# Side-chain changes in a helical minibinder against an Actinomycetes nitroreductase

The starting design was a 71-residue minibinder that laid two helices against a nitroreductase from Actinomycetes, whose sequence here may be a single domain. All structures and outcomes below reflect how a structure prediction model saw the interface, and none was measured at the bench.

Target sequence: MNLSPAHLGARLLQDRRSARAPIWLFRHGLGWLFGGRVLLLEHVGRKSGEPRFVCLELVERPEPDALVIVSGFGRRAQWYRNLEAEPRCHVSIGTRRRVPALARFLSAEESAETLGRYATEHPRAWQQLRGVIEEAVGHEVAGLPMVRLDLLPERT

Starting binder: MDRFEKRLEKLISEPIKQLAEVLEELRDIGDGDPEIRKRLIREAFQIADQLFIFMIMYLQRAQEQDDDDDQ

Predicted structure:
């Protein structure tokens, strides 16, 4: 086999079934495999009313029950639009599963400050990623929309 | 394939090669200079962090394209 590990990794990521494997793992209680770096967002489809799922990187956790995420592809992302229409959602992260949460959309100033801290924490990735994101969204990364998910206490 | 996805795919494959090179250097130095080992370990962590972030972004893009198909 003449394929390099890099080629094999890229081929797997292009497979639609491989791209959804993290969702399957979270939904089957294996989300702890990602530690606290990835969460599963369960959001309500604005047209269908059906639950939809996406795995997102945790950008920042300012409080134990506050999680910040970013739409790296801008406001057109379906999960972002769905949260605009229905901010009540559910989050799985670590060993926690389907915790009710409420979305709050960060101001441009809050988003820029959060992005600055993220860039400091991930300097190598940021050095390479900034230009790619700006090309994809058509504007400066400082305008990337961010959402805070407040995990709600559950009733017994 | 989306031009953004092609660029992100390239940004994943390069760090994989770089990480392999750092790990080979770590193997070759063995119990060598402790400061060189510390530098190589830090570099490996930074490359792994970069790779993880790029891979998650690539997966998010693929998941969002599936959602678009749902109408």
């Amino acid at each position: 086999m003449n394929l390099s590990p890099a080629h094999l990794g890229a081929r797997l990521l292009q497979d639609r079934r491989s791209a959804r494997a993290p969702i399957w793992l979270f939904r089957h209680g294996l989300g702890w495999l990602f530690g606290g770096r990835v969460l599963l967002l369960e959001h309500v489809g604005r047209k269908s009313g059906e639950p939809r799922f996406v795995c997102l990187e945790l950008v920042e956790r300012p409080e134990p029950d506050a999680l910040v995420i970013v739409s790296g592809f801008g406001r057109r992302a379906q999960w972002y639009r769905n949260l605009e229409a229905e901010p009540r959602c559910h989050v799985s992260i670590g060993t926690r599963r389907r915790v009710p949460a409420l979305a709050r959309f960060l101001s441009a100033e809050e988003s820029a400050e959060t992005l600055g801290r993220y860039a400091t924490e991930h300097p190598r990735a940021w050095q390479q990623l900034r230009g790619v994101i700006e090309e994809a969204v058509g504007h400066e990364v400082a305008g990337l929309p961010m959402v805070r998910l407040d995990l709600l206490p559950e009733r017994t | 394939m989306d031009r953004f996805e092609k660029r992100l795919e390239k940004l994943i494959s390069e760090p994989i090669k770089q990480l392999a090179e750092v790990l080979e250097e770590l193997r070759d130095i063995g119990d060598g200079d402790p400061e060189i080992r510390k530098r190589l370990i830090r570099e490996a962590f930074q490359i792994a962090d970069q790779l993880f972030i790029f891979m998650i972004m690539y997966l998010q893009r693929a998941q969002e394209q599936d959602d678009d198909d749902d109408q």

The binder's second helix supplied most of the interface. Its nonpolar stretch from Phe52 to Leu59 rested against target residues including Leu13, Val38, Phe73 and Leu129, while its acidic tail paired with the target's Arg16, Arg20 and Arg52. The first helix ran alongside, touching the target's N-terminal helix and the region around target Val132 and Glu135.

Each step made one change to the parent sequence, meaning the best design up to that point, and was judged against it.

## The first helix and the N-terminus

Step 1, R3K, was predicted to be neutral. Arg3, near the start of the binder's first helix, had formed a salt bridge with target Glu135, whereas lysine kept the positive charge but found no lasting partner. That exposed ion pair apparently contributed little, and the parent sequence stayed as it was.

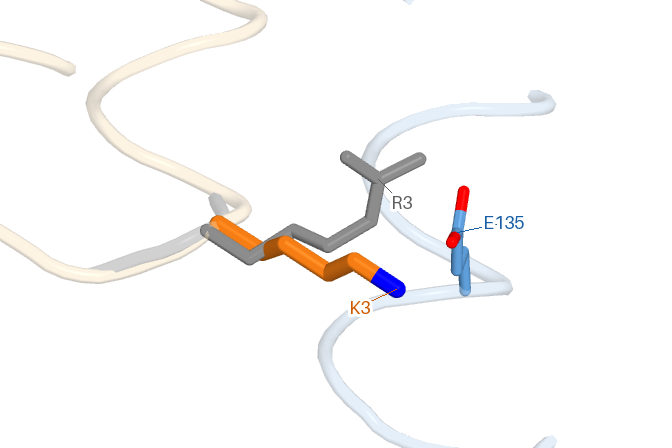
R3K beside target Glu135, with the old side chain in gray, the new one in orange and the target in blue. The close-ups each come from a single predicted structure, whose polar contacts are dashed; the text goes by what most predictions agree on, which may be fewer bonds.

In step 2, I16L was predicted to be tolerated, without any advantage. Isoleucine and leucine at this first-helix position both leaned on target Ala6. The two are equal in size and similarly nonpolar, so the position of the branch seemed unimportant. Ile16 was retained.

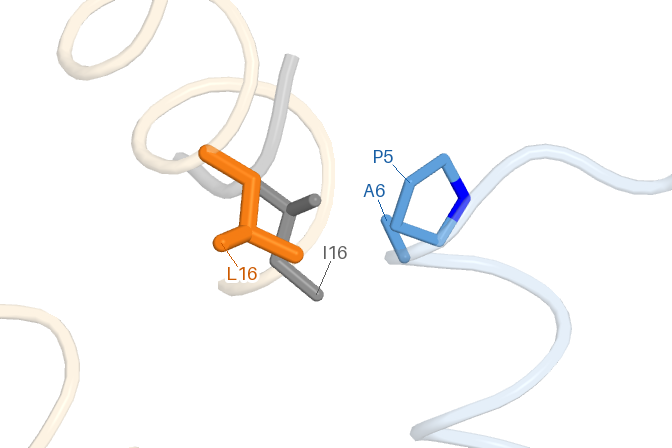
I16L with target Pro5 and Ala6.

Step 3, D2E, performed on a par with the parent sequence in silico and was set aside. Neither acid held on to the target from the binder's N-terminal loop. Elsewhere, binder Tyr58 lost touch with target Gln14 and binder Asp70 lost its salt bridge to target Arg52, at no evident cost.

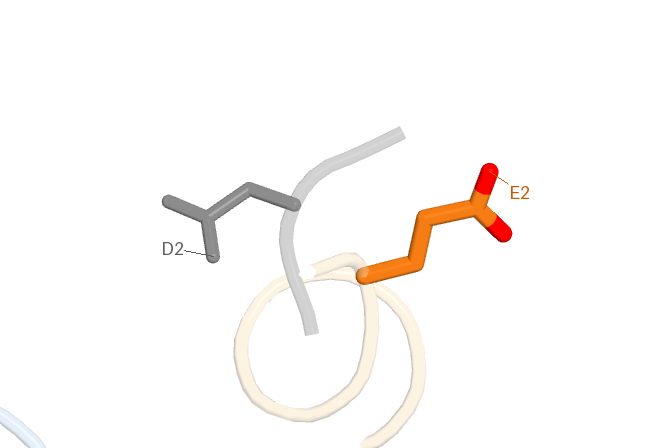
D2E, with no target residue near enough to be drawn.

## The second helix and its flanks

L59K, in step 4, was predicted to be strongly deleterious and was discarded. Leu59 of the binder's second helix had nestled against target Leu13 and Ala19. With lysine there, the binder could not be placed reliably, so the new contacts are unknown. A likely explanation is that a charged amine would have had to give up its water in a nonpolar patch, with little to compensate.

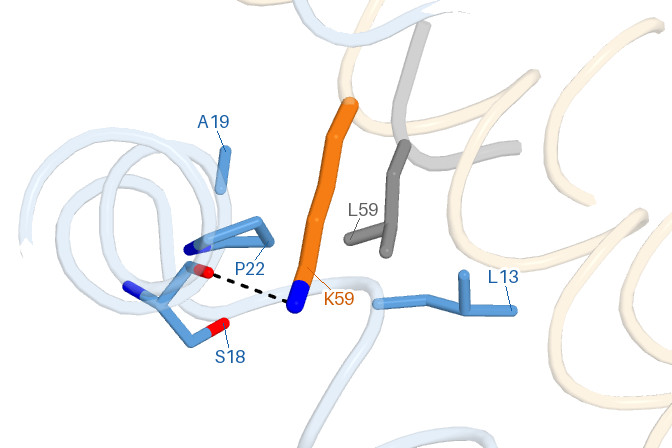
L59K with target Leu13, Ser18, Ala19 and Pro22.

The prediction for step 5, E9Y, was neutral. Glu9 on the binder's first helix had hydrogen bonded to target Gln14, and the tyrosine made no persistent contact. Binder Leu59 also traded target Leu13 for Pro22. The hydrogen bond looked dispensable, but the ring offered nothing in its place, and Glu9 stayed.

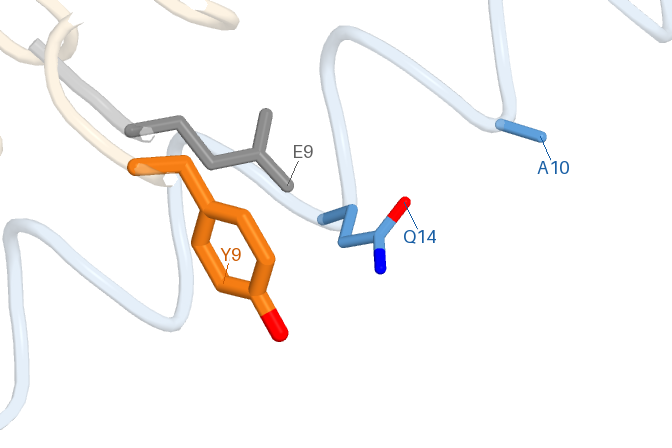
E9Y with target Ala10 and Gln14.

Step 6 introduced F52T, which was predicted to be tolerated. Phe52 on the second helix had covered target Arg37 and Val38, while the smaller threonine reached only Arg37. Binder Leu11 and Leu59 picked up target Gln128 and Pro22, respectively, and binder Gln63 lost its hydrogen bond to the backbone of target Ala19. These shifts may have balanced out. A large ring did not appear essential here, though the change was not kept.

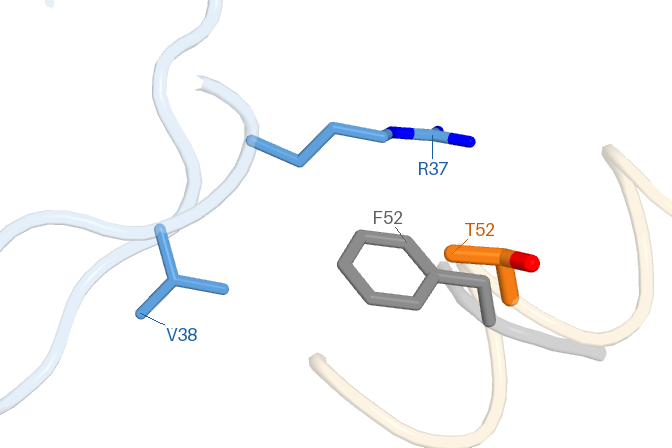
F52T with target Arg37 and Val38.

With D68L in step 7, the design neither outperformed nor underperformed the parent sequence in silico. In the acidic tail, a hydrogen bond from Asp68 to target Gln78 gave way to a simple contact from leucine. Binder Gln60 gained a hydrogen bond to the backbone of target Glu57, while the binder's Tyr58, Gln63 and Asp70 lost interactions with target Gln14, Ala19 and Arg52, respectively. This edge position seemed to accept either chemistry, and the aspartate remained.

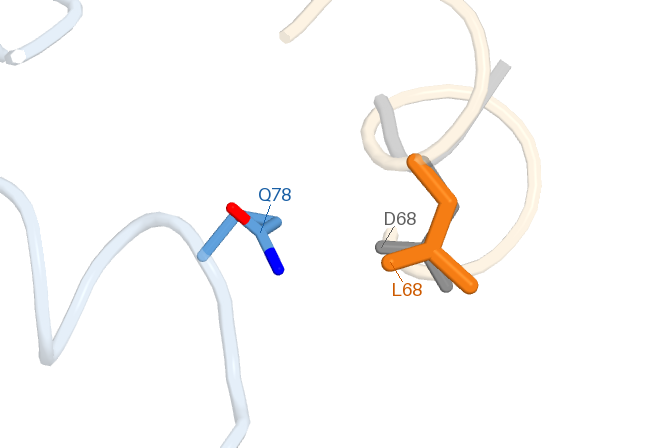
D68L with target Gln78.

Step 8, F54D, was predicted to be damaging and was dropped. Phe54, within the second helix's nonpolar stretch, had lain against Ala125, Gln128 and Leu129 on a target helix. The aspartate variant gave no trustworthy binding arrangement to inspect. Presumably a carboxylate was a poor match for that largely nonpolar surface, where none of those neighbors could offset its charge.

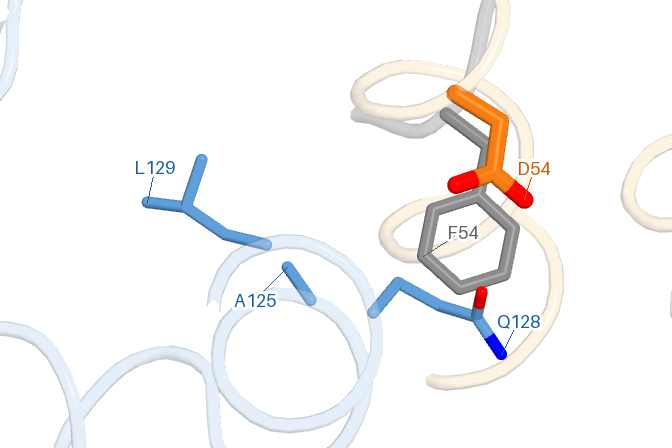
F54D with target Ala125, Gln128 and Leu129.

Step 9, F54V, was predicted to be strongly beneficial. Of the phenylalanine's target partners, Ala125, Gln128 and Leu129, valine kept only Leu129. The binder's first helix also sat differently: Glu5 now met target Ala10, and Leu8 met target Ala10 and Leu13, while Phe4 left target Phe73, Val132 and Ala136.

The valine's own contacts do not explain so large a gain. One reading is that the ring had been too bulky, and that a compact side chain let the first helix settle against the target's N-terminal helix. Aspartate is also small, so staying nonpolar probably mattered as well. The F54V design became the parent sequence.

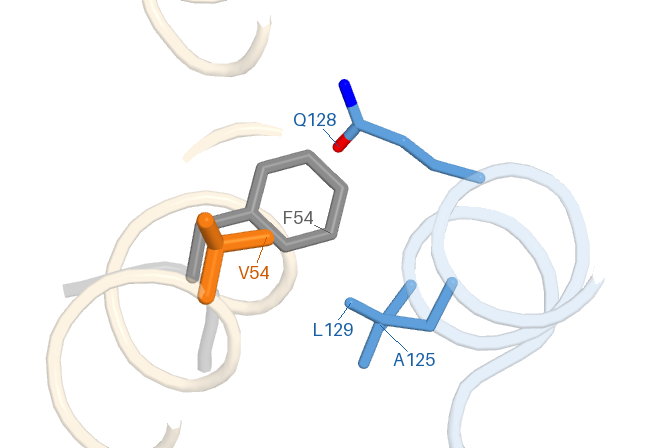
F54V with target Ala125, Gln128 and Leu129.

## Facing the target's N-terminal helix

In step 10, E5Y clearly outperformed the parent sequence in silico. Glu5 on the binder's first helix had lain against target Ala10, Arg11 and Gln14, without forming a salt bridge to the arginine. Tyrosine kept Gln14 and reached target Leu13. In addition, binder Met1 came to rest on target His7 and Ala10, and binder Phe4 returned to target Phe73.

An aromatic ring plausibly covered the leucine better than an acid could, and it may have steadied the binder's whole N-terminal end. E5Y was carried forward together with F54V.

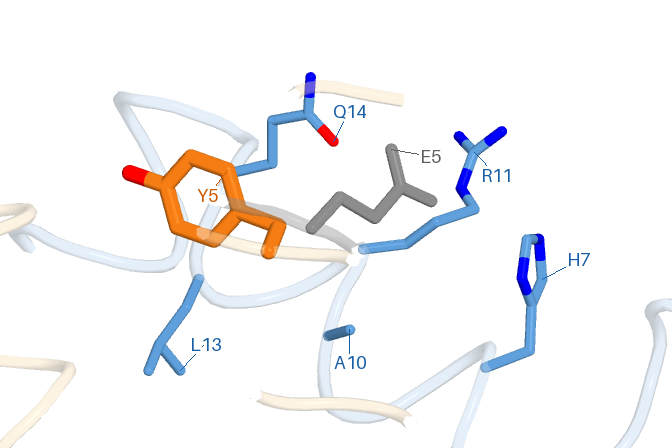
E5Y with target His7, Ala10, Arg11, Leu13 and Gln14.

Reversing a charge with D2K in step 11 was predicted to be neutral. Aspartate and lysine at this loop position both merely grazed target Gln14. Binder Arg7 lost its salt bridge to target Glu135, and binder Ile53 lost contact with target Tyr118. Together with D2E, this suggested that charge at position 2 mattered little, and Asp2 was left in place.

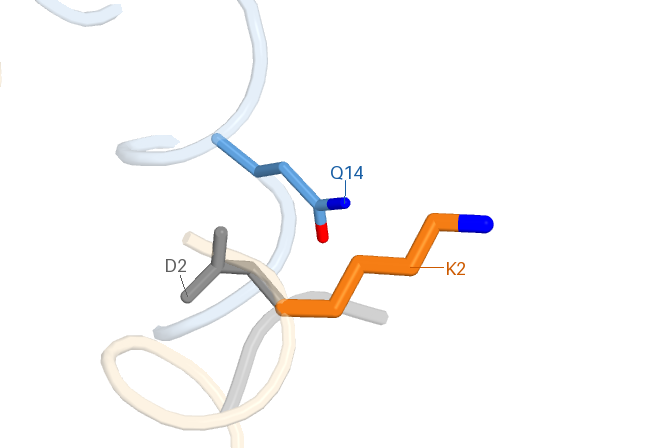
D2K with target Gln14.

## Around target Phe73 and Trp79

Q60E, step 12, was predicted to be tolerated but was not adopted. Gln60 on the second helix had touched target Leu56 and hydrogen bonded to target Trp79. Glutamate did both and also lay against the tryptophan, while binder Asp67 lost its salt bridge to target Arg52. Both side chains can accept a hydrogen bond and have nearly the same shape, which may be why a charge was acceptable here.

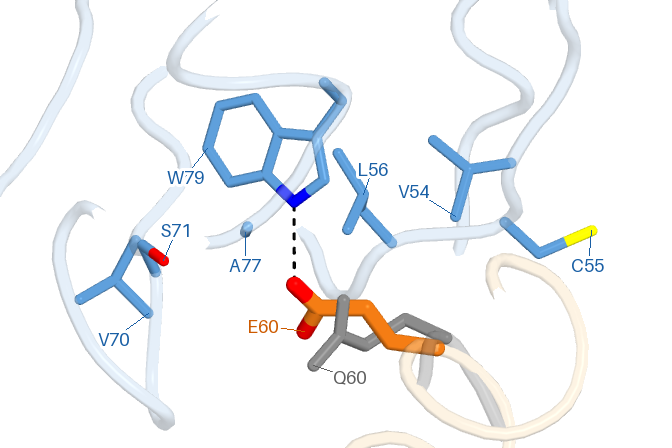
Q60E with target Val54, Cys55, Leu56, Val70, Ser71, Ala77 and Trp79.

Step 13 tried Y58F, and it matched the parent sequence in silico. Either ring at this second-helix position sat against target Phe73, suggesting that the aromatic surface did the work and the hydroxyl was optional. Binder Met1 slipped off target His7 with no apparent penalty. Tyr58 was kept.

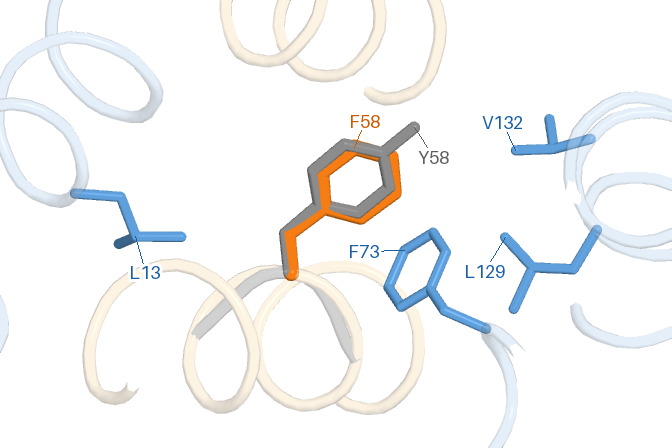
Y58F with target Leu13, Phe73, Leu129 and Val132.

## The rim of the interface

Step 14 repeated R3K on the current parent sequence, and it was again predicted to be neutral. By now Arg3 had no stable target partner, and lysine found none either. With no interaction to gain or lose, the arginine stayed.

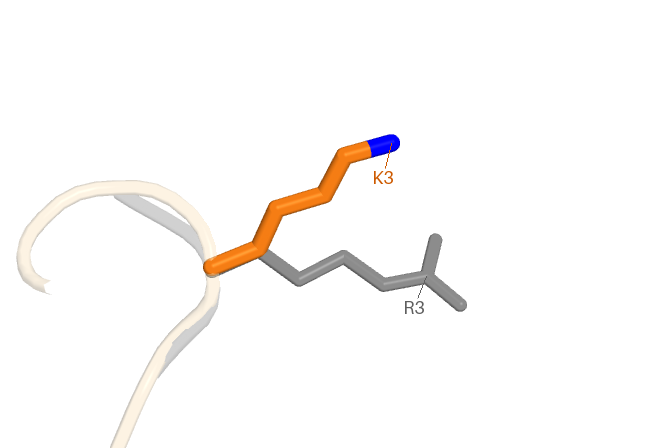
R3K, with no target residue within drawing distance.

I16L came up again in step 15 and was predicted to be tolerated. Both isomers now touched target Pro5 as well as Ala6, although binder Met1 lost target His7 in the variant. Either seemed an adequate cover for this small nonpolar patch, and the parent sequence was unchanged.

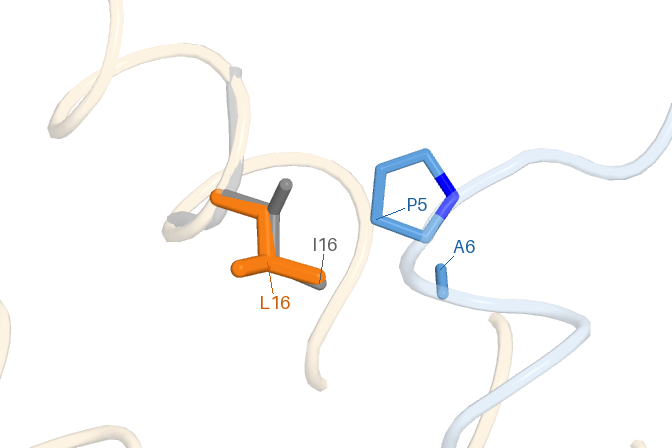
I16L next to target Pro5 and Ala6.

For step 16, D67N, the predicted effect was neutral. Asp67 in the binder's tail had contacted target Arg52 and Gln78, forming a salt bridge with the arginine, and the uncharged asparagine held neither. Binder Asp70 also lost a hydrogen bond to the backbone of target Ser48, while binder Leu59 gained target Pro22. The other acids in the tail may have made this charge redundant. The change was not taken up.

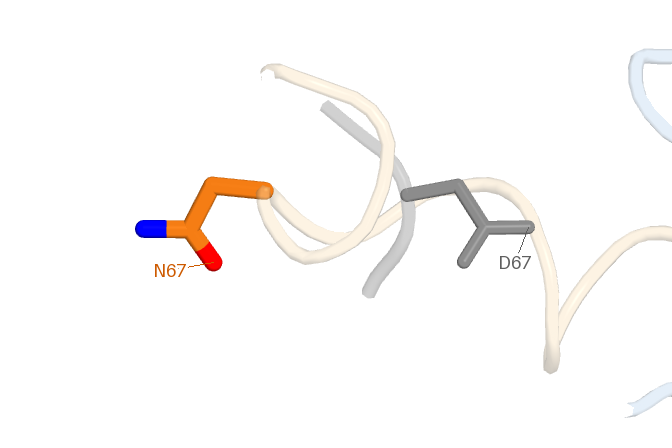
D67N, with the old binder overlaid on the new pose and no target residue close enough to show.

R7Q ran level with the parent sequence in silico in step 17. Arg7 on the first helix had paired with target Glu135, whereas glutamine only brushed target Val132. Binder Met1 also let go of target His7 and Ala10. As in step 1, a salt bridge to Glu135 appeared expendable, but removing it brought no gain, so Arg7 remained.

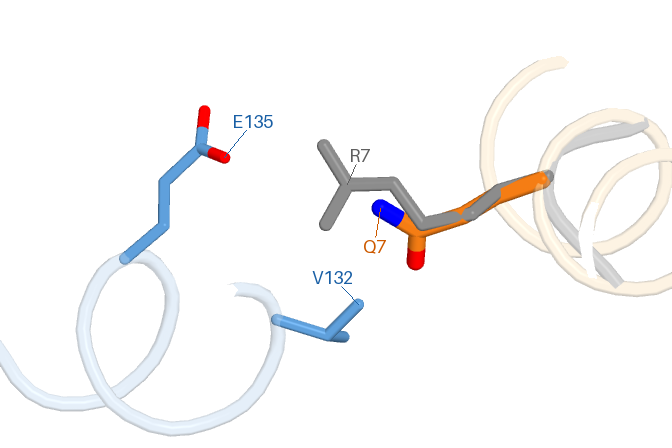
R7Q with target Val132 and Glu135.

Step 18, Q50E, was predicted to be neutral and was not kept. Gln50 on the second helix had lain against target Arg124 and Ala125 and hydrogen bonded to target Arg124 and Gln128. Glutamate preserved that arrangement, with a salt bridge to Arg124 replacing the hydrogen bond. The stronger attraction may have been offset by the cost of stripping water from the two charges.

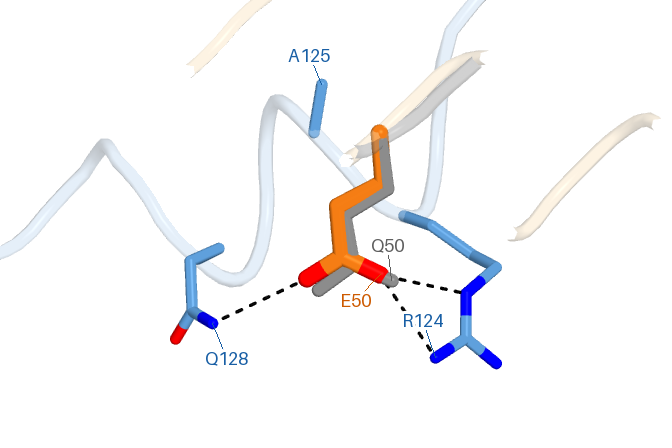
Q50E with target Arg124, Ala125 and Gln128.

## What the target wants from a binder

The best design overall carried F54V+E5Y. It outperformed the starting design in silico by a wide margin, and its interface was predicted with confidence.

Final binder: MDRFYKRLEKLISEPIKQLAEVLEELRDIGDGDPEIRKRLIREAFQIADQLFIVMIMYLQRAQEQDDDDDQ

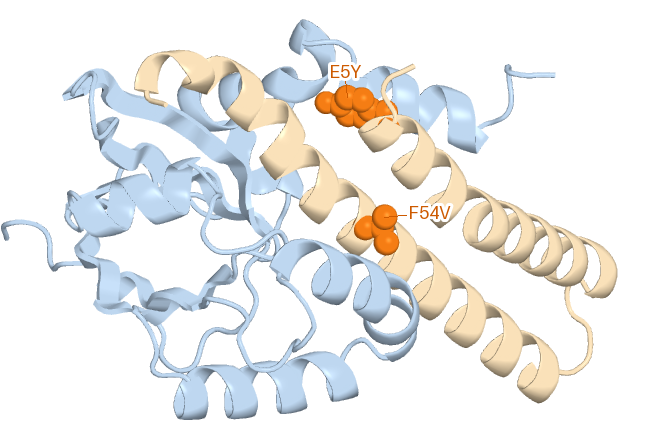
The whole final complex, with the target in pale blue, the binder in pale orange and the side chains that differ from the start as orange spheres.

The predictions favored a well-fitted nonpolar center. Binder position 54 did best with compact, nonpolar valine against target Leu129. Position 59 favored leucine over lysine against target Leu13 and Ala19, and position 58 accepted either tyrosine or phenylalanine beside target Phe73. On the first helix, tyrosine was favored at position 5, where it joined binder Leu8 against target Leu13, and either isoleucine or leucine suited position 16. The binder's Ile53, Met55, Ile56 and Met57 filled out the modelled core, but they were never varied, so their preferences are unknown.

The polar surroundings were more forgiving. Binder positions 50 and 60 took glutamine or glutamate, hydrogen bonding toward target Gln128 and Trp79, respectively. Individual salt bridges to target Glu135 or Arg52 could be lost, and one to target Arg124 added, with little predicted effect.

What the predictions argued against was charge in the nonpolar center, as with aspartate at 54 or lysine at 59, and a bulky ring at 54, even though that ring touched more of the target than valine did.